The target is the plasmid stabilisation system protein from Trichococcus.

Target sequence: MDKLQYVMDLMHRDFGCSKNSADYATESILLFRNELDRNLLPDFFDEINLEKEVLVHYYAVDEYIVYIITDATNSEWKLLGVLKDNKLTFHKAFV

Starting binder: GPKPYTPLDYVKARIAFKRLLKEYLRKVREGDDDGLEEILEELERIRERIEEMYRQIMEQRRQ

The two are predicted to dock like this:
Amino acid sequence: MDKLQYVMDLMHRDFGCSKNSADYATESILLFRNELDRNLLPDFFDEINLEKEVLVHYYAVDEYIVYIITDATNSEWKLLGVLKDNKLTFHKAFV
Amino acid sequence: GPKPYTPLDYVKARIAFKRLLKEYLRKVREGDDDGLEEILEELERIRERIEEMYRQIMEQRRQ
């Protein structure tokens, strides 16, 4: 499944964001699990079975930053979060 | 003391660079010369910050 398309559909449906792919800025970074900022994660994060390293995909549009955390090989989606003003405003676990 | 840079800070800076570069290229394409030098100066400042953030993250990982 295409992550950008998933994010665009979510942002349109749940946040009223009608921007197209050209309006998104994207980045990804491989992080150690302990480099994740616990303040930007849902409370149940410790229950998600993550390996030592994770790949974090970021999608920026308007005032929002959406992240998707996957395993290091980008094969399994684990968690999506939507940030506004450095605060988590929406999350979805995939497992 | 001041807080160290986080990986999210680094990602935000990379995103800011891409957005400003896109604006620069749009102005060039449209023939809008207003503010181009200022945008180039800001792009260089962001690039320097990105490099510093990367170095700090890599140094933290070594320790």

Every structure and binding effect described here is computed rather than measured.

## Trial 1: K12H and R14N

Problem: What happens when the binder's first helix takes the changes K12H and R14N?

Solution: Predicted affinity is much lower, so both are dropped. Binder K12 lies against target I65 and hydrogen-bonds to target N86, whereas histidine only grazes them. Asparagine still touches target E27 but loses the salt bridge made by binder R14. Either loss could be responsible.

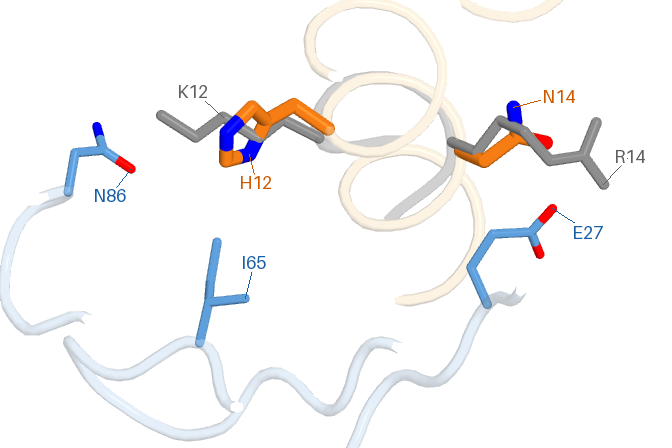
K12H and R14N, with old side chains in gray, new ones in orange, and target E27, I65 and N86 in blue. In every panel, a dashed line is a polar contact in that particular model; some don't hold up in repeat predictions, and the text doesn't count them.

## Trial 2: I15V and R19V

Problem: How does the same helix fare with I15V and R19V?

Solution: The variant ranks lower, and the parent sequence stays. Binder V15 keeps isoleucine's contacts with target A25 and A60, but V19 loses arginine's hydrogen bond to the target A60 backbone. That loss may matter, though the changes are not tested separately.

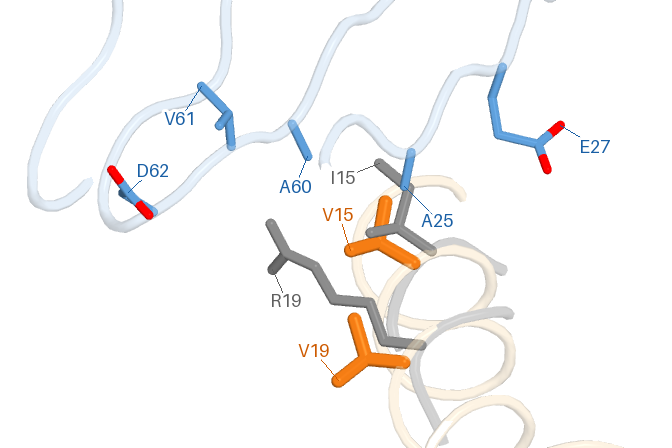
I15V and R19V near target A25, A60 and D62.

## Trial 3: I15L and L21F

Problem: What do I15L and L21F, also in the first helix, do together?

Solution: The binder is predicted to bind more tightly, and both changes enter the parent sequence. Leucine keeps the contacts with target A25 and A60 and adds T26 and E27. Branching farther from the backbone than isoleucine, it may fit this strand better. Binder position 21 has no stable contact before or after, but this trial alone cannot divide the credit.

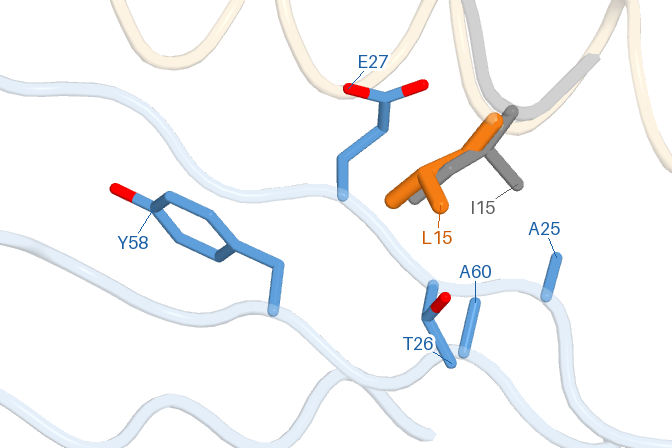
I15L beside target A25, T26, E27 and A60.

## Trial 4: Y5K

Problem: Does Y5K, in the binder's opening loop, make a difference?

Solution: Predicted affinity is essentially unchanged, and tyrosine stays. Neither side chain engages the target steadily, which probably explains why exchanging a ring for a charge matters so little here.

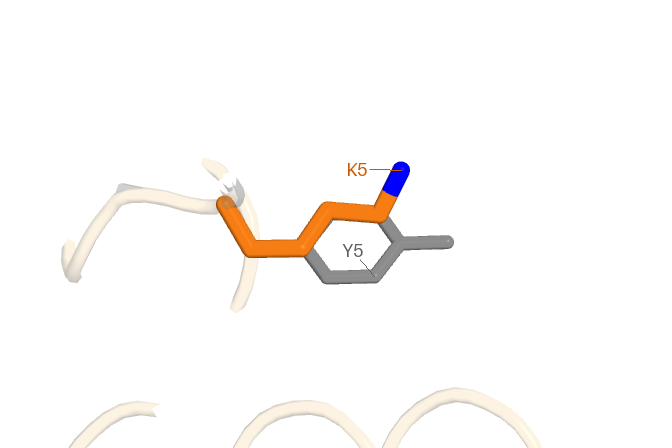
Y5K, with no target residue near enough to show.

## Trial 5: K18A and K22E

Problem: What follows from K18A and K22E in the first helix?

Solution: The pair ranks far lower and is discarded. Binder K18 forms a salt bridge with target E27 and a hydrogen bond to the T26 backbone, while binder K22 bonds to the backbone of target A22 and Y24. Neither replacement holds a contact, plausibly because their side chains cannot donate hydrogen bonds as lysine does.

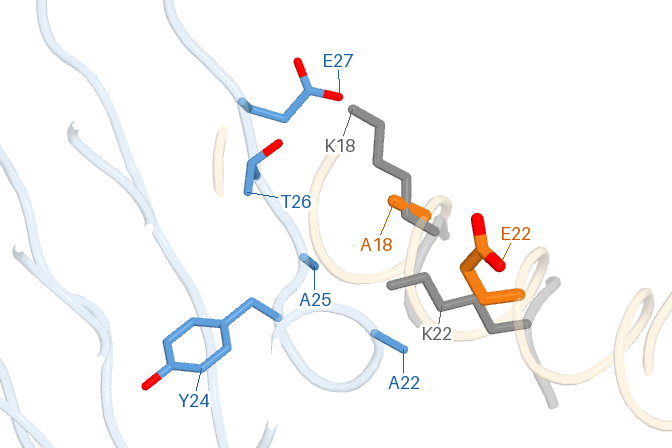
K18A and K22E near target A22, Y24, T26 and E27.

## Trial 6: R61K

Problem: R61K exchanges one positive residue for another in the second helix. What is the effect?

Solution: The variant is predicted to bind much more weakly, so arginine stays. Binder R61 rests against target F32, hydrogen-bonds to the L30 backbone and forms a salt bridge with E35. Lysine merely brushes L30 and E35, suggesting that arginine's reach and flat guanidinium group matter beyond its charge.

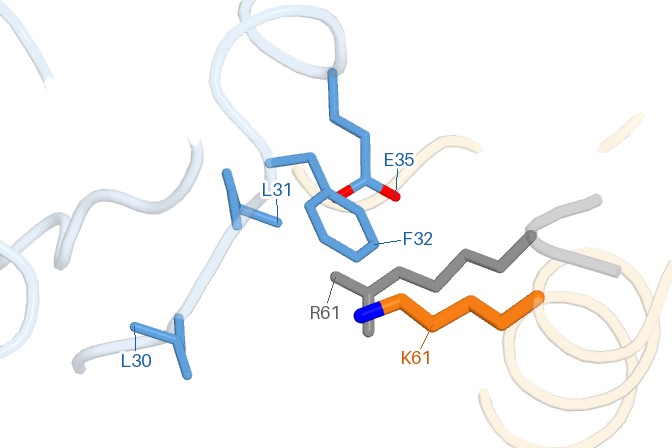
R61K with target L30, F32 and E35.

## Trial 7: I57R

Problem: How does I57R, a turn earlier in that helix, compare with the parent sequence?

Solution: It ranks higher and is carried forward. Isoleucine has no lasting contact, whereas arginine lies along target I29 and hydrogen-bonds to the L30 backbone. Binder R61 gives up its own bond to that backbone and gains a salt bridge with target E53. The arginines appear to cover this patch better together.

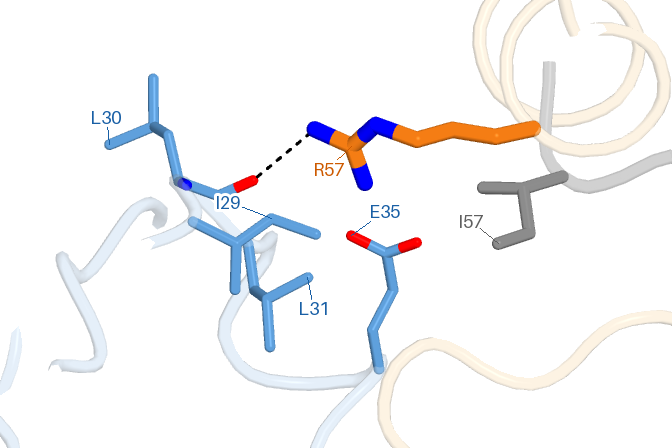
I57R near target I29, L30 and E35.

## Trial 8: Q60F

Problem: What does an aromatic ring do in the second helix, with Q60F?

Solution: Predicted affinity is lower, and glutamine stays. Glutamine only skims target E35, while phenylalanine sits against both F32 and E35. Elsewhere, binder R19 loses contact with target A60. The added contacts do not explain the decline, though a nonpolar ring may be a poor neighbour for a charged glutamate.

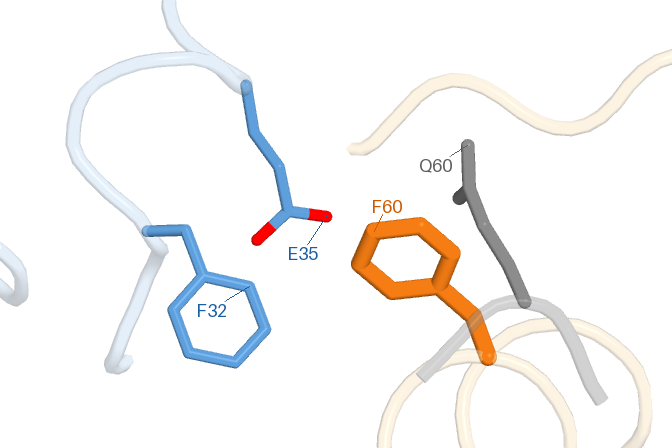
Q60F beside target F32 and E35.

## Trial 9: V11A

Problem: V11A shortens a side chain in the first helix. Which way does the prediction move?

Solution: The variant ranks lower and is set aside. Valine touches target I29 and Y58, but alanine reaches only Y58, and binder R57 also loses its contact with I29. The smaller side chain probably leaves this hydrophobic patch underfilled.

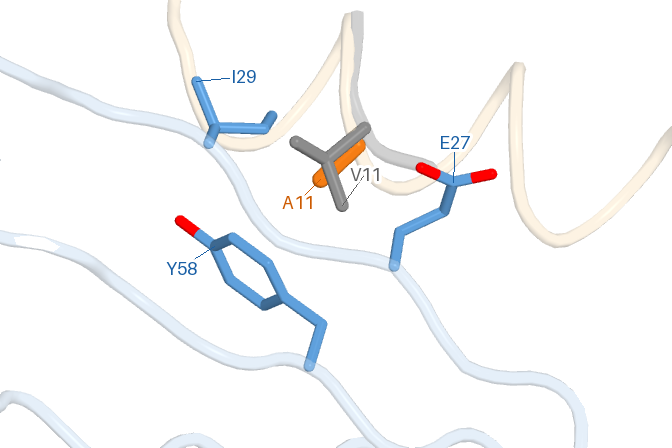
V11A with target E27, I29 and Y58.

## Trial 10: P7D

Problem: What comes of P7D, near the start of the first helix?

Solution: Predicted affinity is much lower, so proline remains. Proline contacts target L31 and E35. Aspartate keeps L31 and gains a hydrogen bond to target Y58, but loses E35, while binder V11 loses target I29. The new bond may not repay the cost of placing a negative charge near hydrophobic and acidic residues.

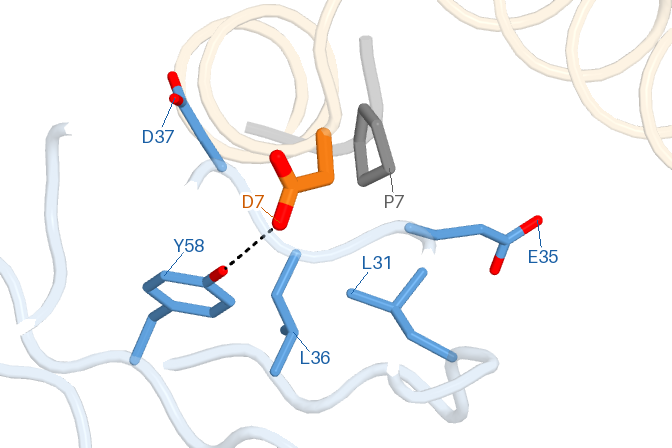
P7D among target L31, E35, D37 and Y58.

## Trial 11: Y5W

Problem: How does the binder respond to a larger ring in its opening loop, with Y5W?

Solution: It is predicted to bind far more weakly, and the change is dropped. Tyrosine now grazes target I29 and E35, and tryptophan touches L31 and E35 just as lightly. These faint contacts explain little. Binder P7, L8 and V11 lose target E35, Y58 and I29 respectively, so the bulk may disturb the adjoining helix.

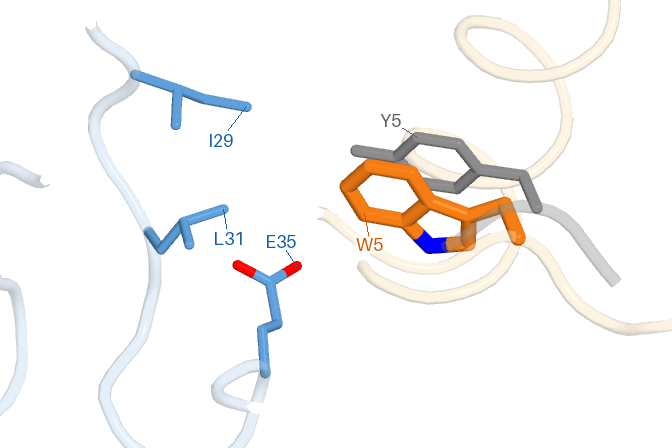
Y5W near target I29, L31 and E35.

## Trial 12: R61A

Problem: What happens when R61A trims a second-helix side chain to a methyl group?

Solution: The design ranks far lower, leaving the parent sequence in place. Alanine loses arginine's contact with target F32 and its salt bridges with E35 and E53. Binder Y10 and R57 also lose target I29. Together with R61K, this points to arginine as an anchor here.

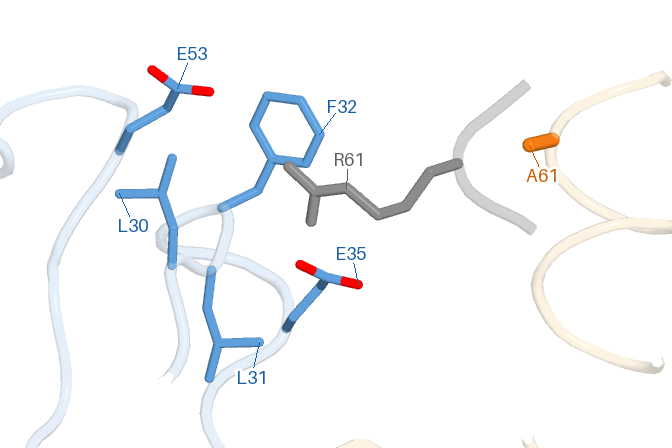
R61A with target F32, E35 and E53.

## Trial 13: L15Y

Problem: How does the first helix fare with L15Y?

Solution: Predicted affinity falls much lower, and leucine stays. Tyrosine keeps target A25 and A60 but trades T26 and E27 for V61 and D62, hydrogen-bonding to the D62 backbone. The binder shifts on the target, and its Y10 and V11 lose target I29. The ring seems too large for leucine's place.

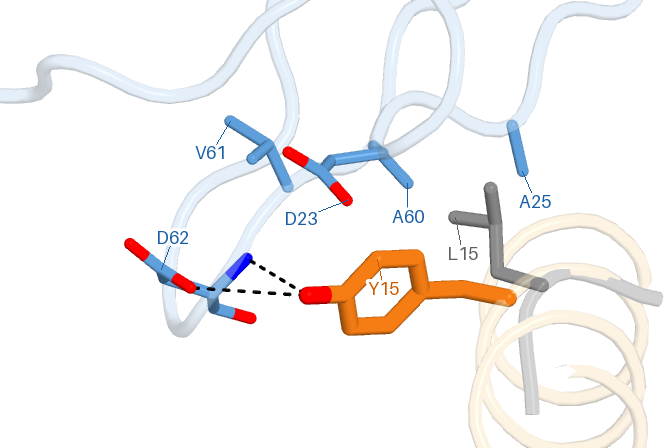
L15Y near target A25, A60, V61 and D62, with the old binder overlaid on the new pose.

## Trial 14: V11L

Problem: V11L adds a carbon to a first-helix side chain. What is the result?

Solution: The variant ranks far lower and is not kept. It cannot be placed reliably on the target, so what replaces valine's contacts with target I29 and Y58 is unknown. Since alanine also ranks lower, the space may be about the size of valine.

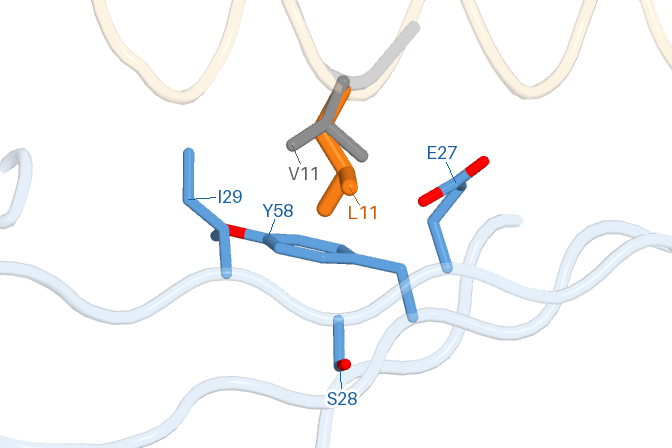
V11L overlaid on the earlier design's pose, beside target E27, I29 and Y58.

## Trial 15: L15I

Problem: What happens when L15I restores the starting residue at this first-helix position?

Solution: The binder is predicted to bind much more weakly, so leucine is retained. Isoleucine holds target A25, E27 and A60 but misses T26, and binder V11 loses target I29. With binder F21 unchanged, this trial isolates position 15 and supports leucine's shape as the source of the gain in trial 3.

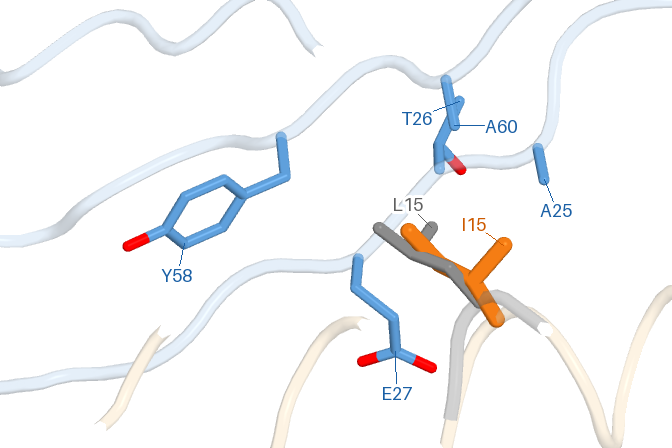
L15I beside target A25, T26, E27 and A60.

## Trial 16: Y5I

Problem: What does Y5I do by putting a branched side chain in the opening loop?

Solution: Predicted affinity is lower, and tyrosine stays. Its light contacts with target I29 and E35 disappear, while binder R57 gains a salt bridge with E35. The contacts give no clear explanation, especially as lysine is tolerated here in an earlier parent sequence.

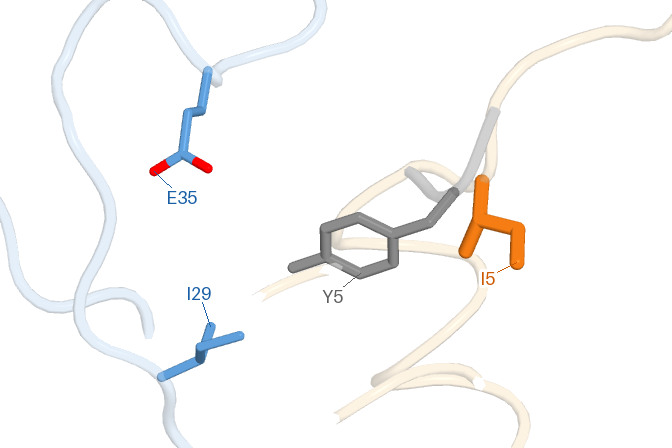
Y5I near target I29 and E35.

## Trial 17: L8F

Problem: How does L8F, early in the first helix, affect the design?

Solution: Predicted affinity is higher, and the change joins the parent sequence. Leucine contacts only target Y58, whereas phenylalanine also reaches L40, I65, L83 and N86. The ring probably fills a largely hydrophobic hollow, outweighing the loss of binder K12's hydrogen bond to target N86 and binder R19's contact with target A60.

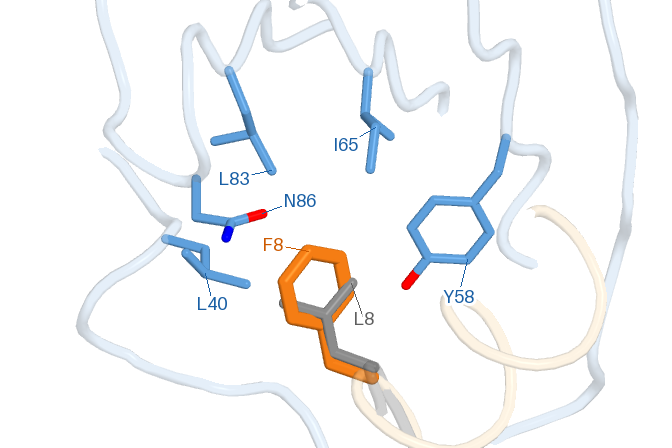
L8F among target L40, Y58, I65, L83 and N86.

## What this target wants from a binder

The best design carries L8F, I15L, L21F and I57R. It ranks far higher than the start, and its interface is predicted with confidence.

Final binder: GPKPYTPFDYVKARLAFKRLFKEYLRKVREGDDDGLEEILEELERIRERIEEMYRQRMEQRRQ

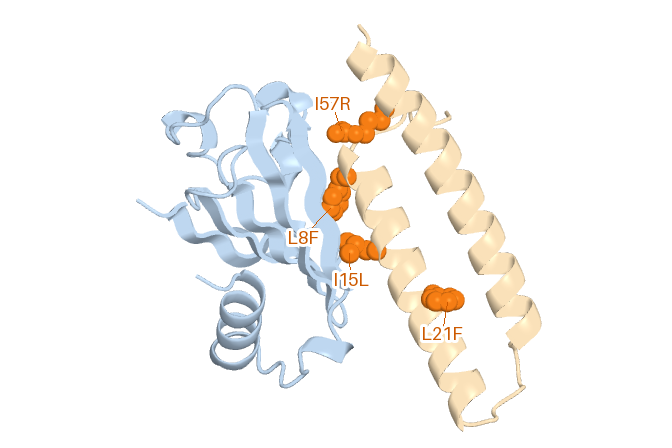
The final complex, with the target in pale blue, the binder in pale orange and side chains that differ from the start as orange spheres.

The predictions favor closely fitted nonpolar side chains along the binder's first helix: proline at 7 against target L31, phenylalanine at 8 among target L40, Y58, I65 and L83, valine at 11 between target I29 and Y58, and leucine at 15 across target A25 to E27 and A60. Binder F21 has no demonstrated role.

Around these, they favor long, positive side chains that reach acidic residues and exposed backbone. Binder R14 and K18 pair with target E27, while binder K18, R19 and K22 hydrogen-bond to the target backbone, though the evidence for these positions comes from paired changes. On the second helix, arginine is preferred at 57, for target I29 and the L30 backbone, and at 61, for target F32, E35 and E53.

The predictions argue against stripping those positive residues, using even lysine at binder position 61, resizing 11 or reshaping 15. They also disfavor aspartate at 7, phenylalanine at 60, and tryptophan or isoleucine at 5. A new contact alone does not ensure higher predicted affinity, which seems to depend on how well the side chain fits its surroundings.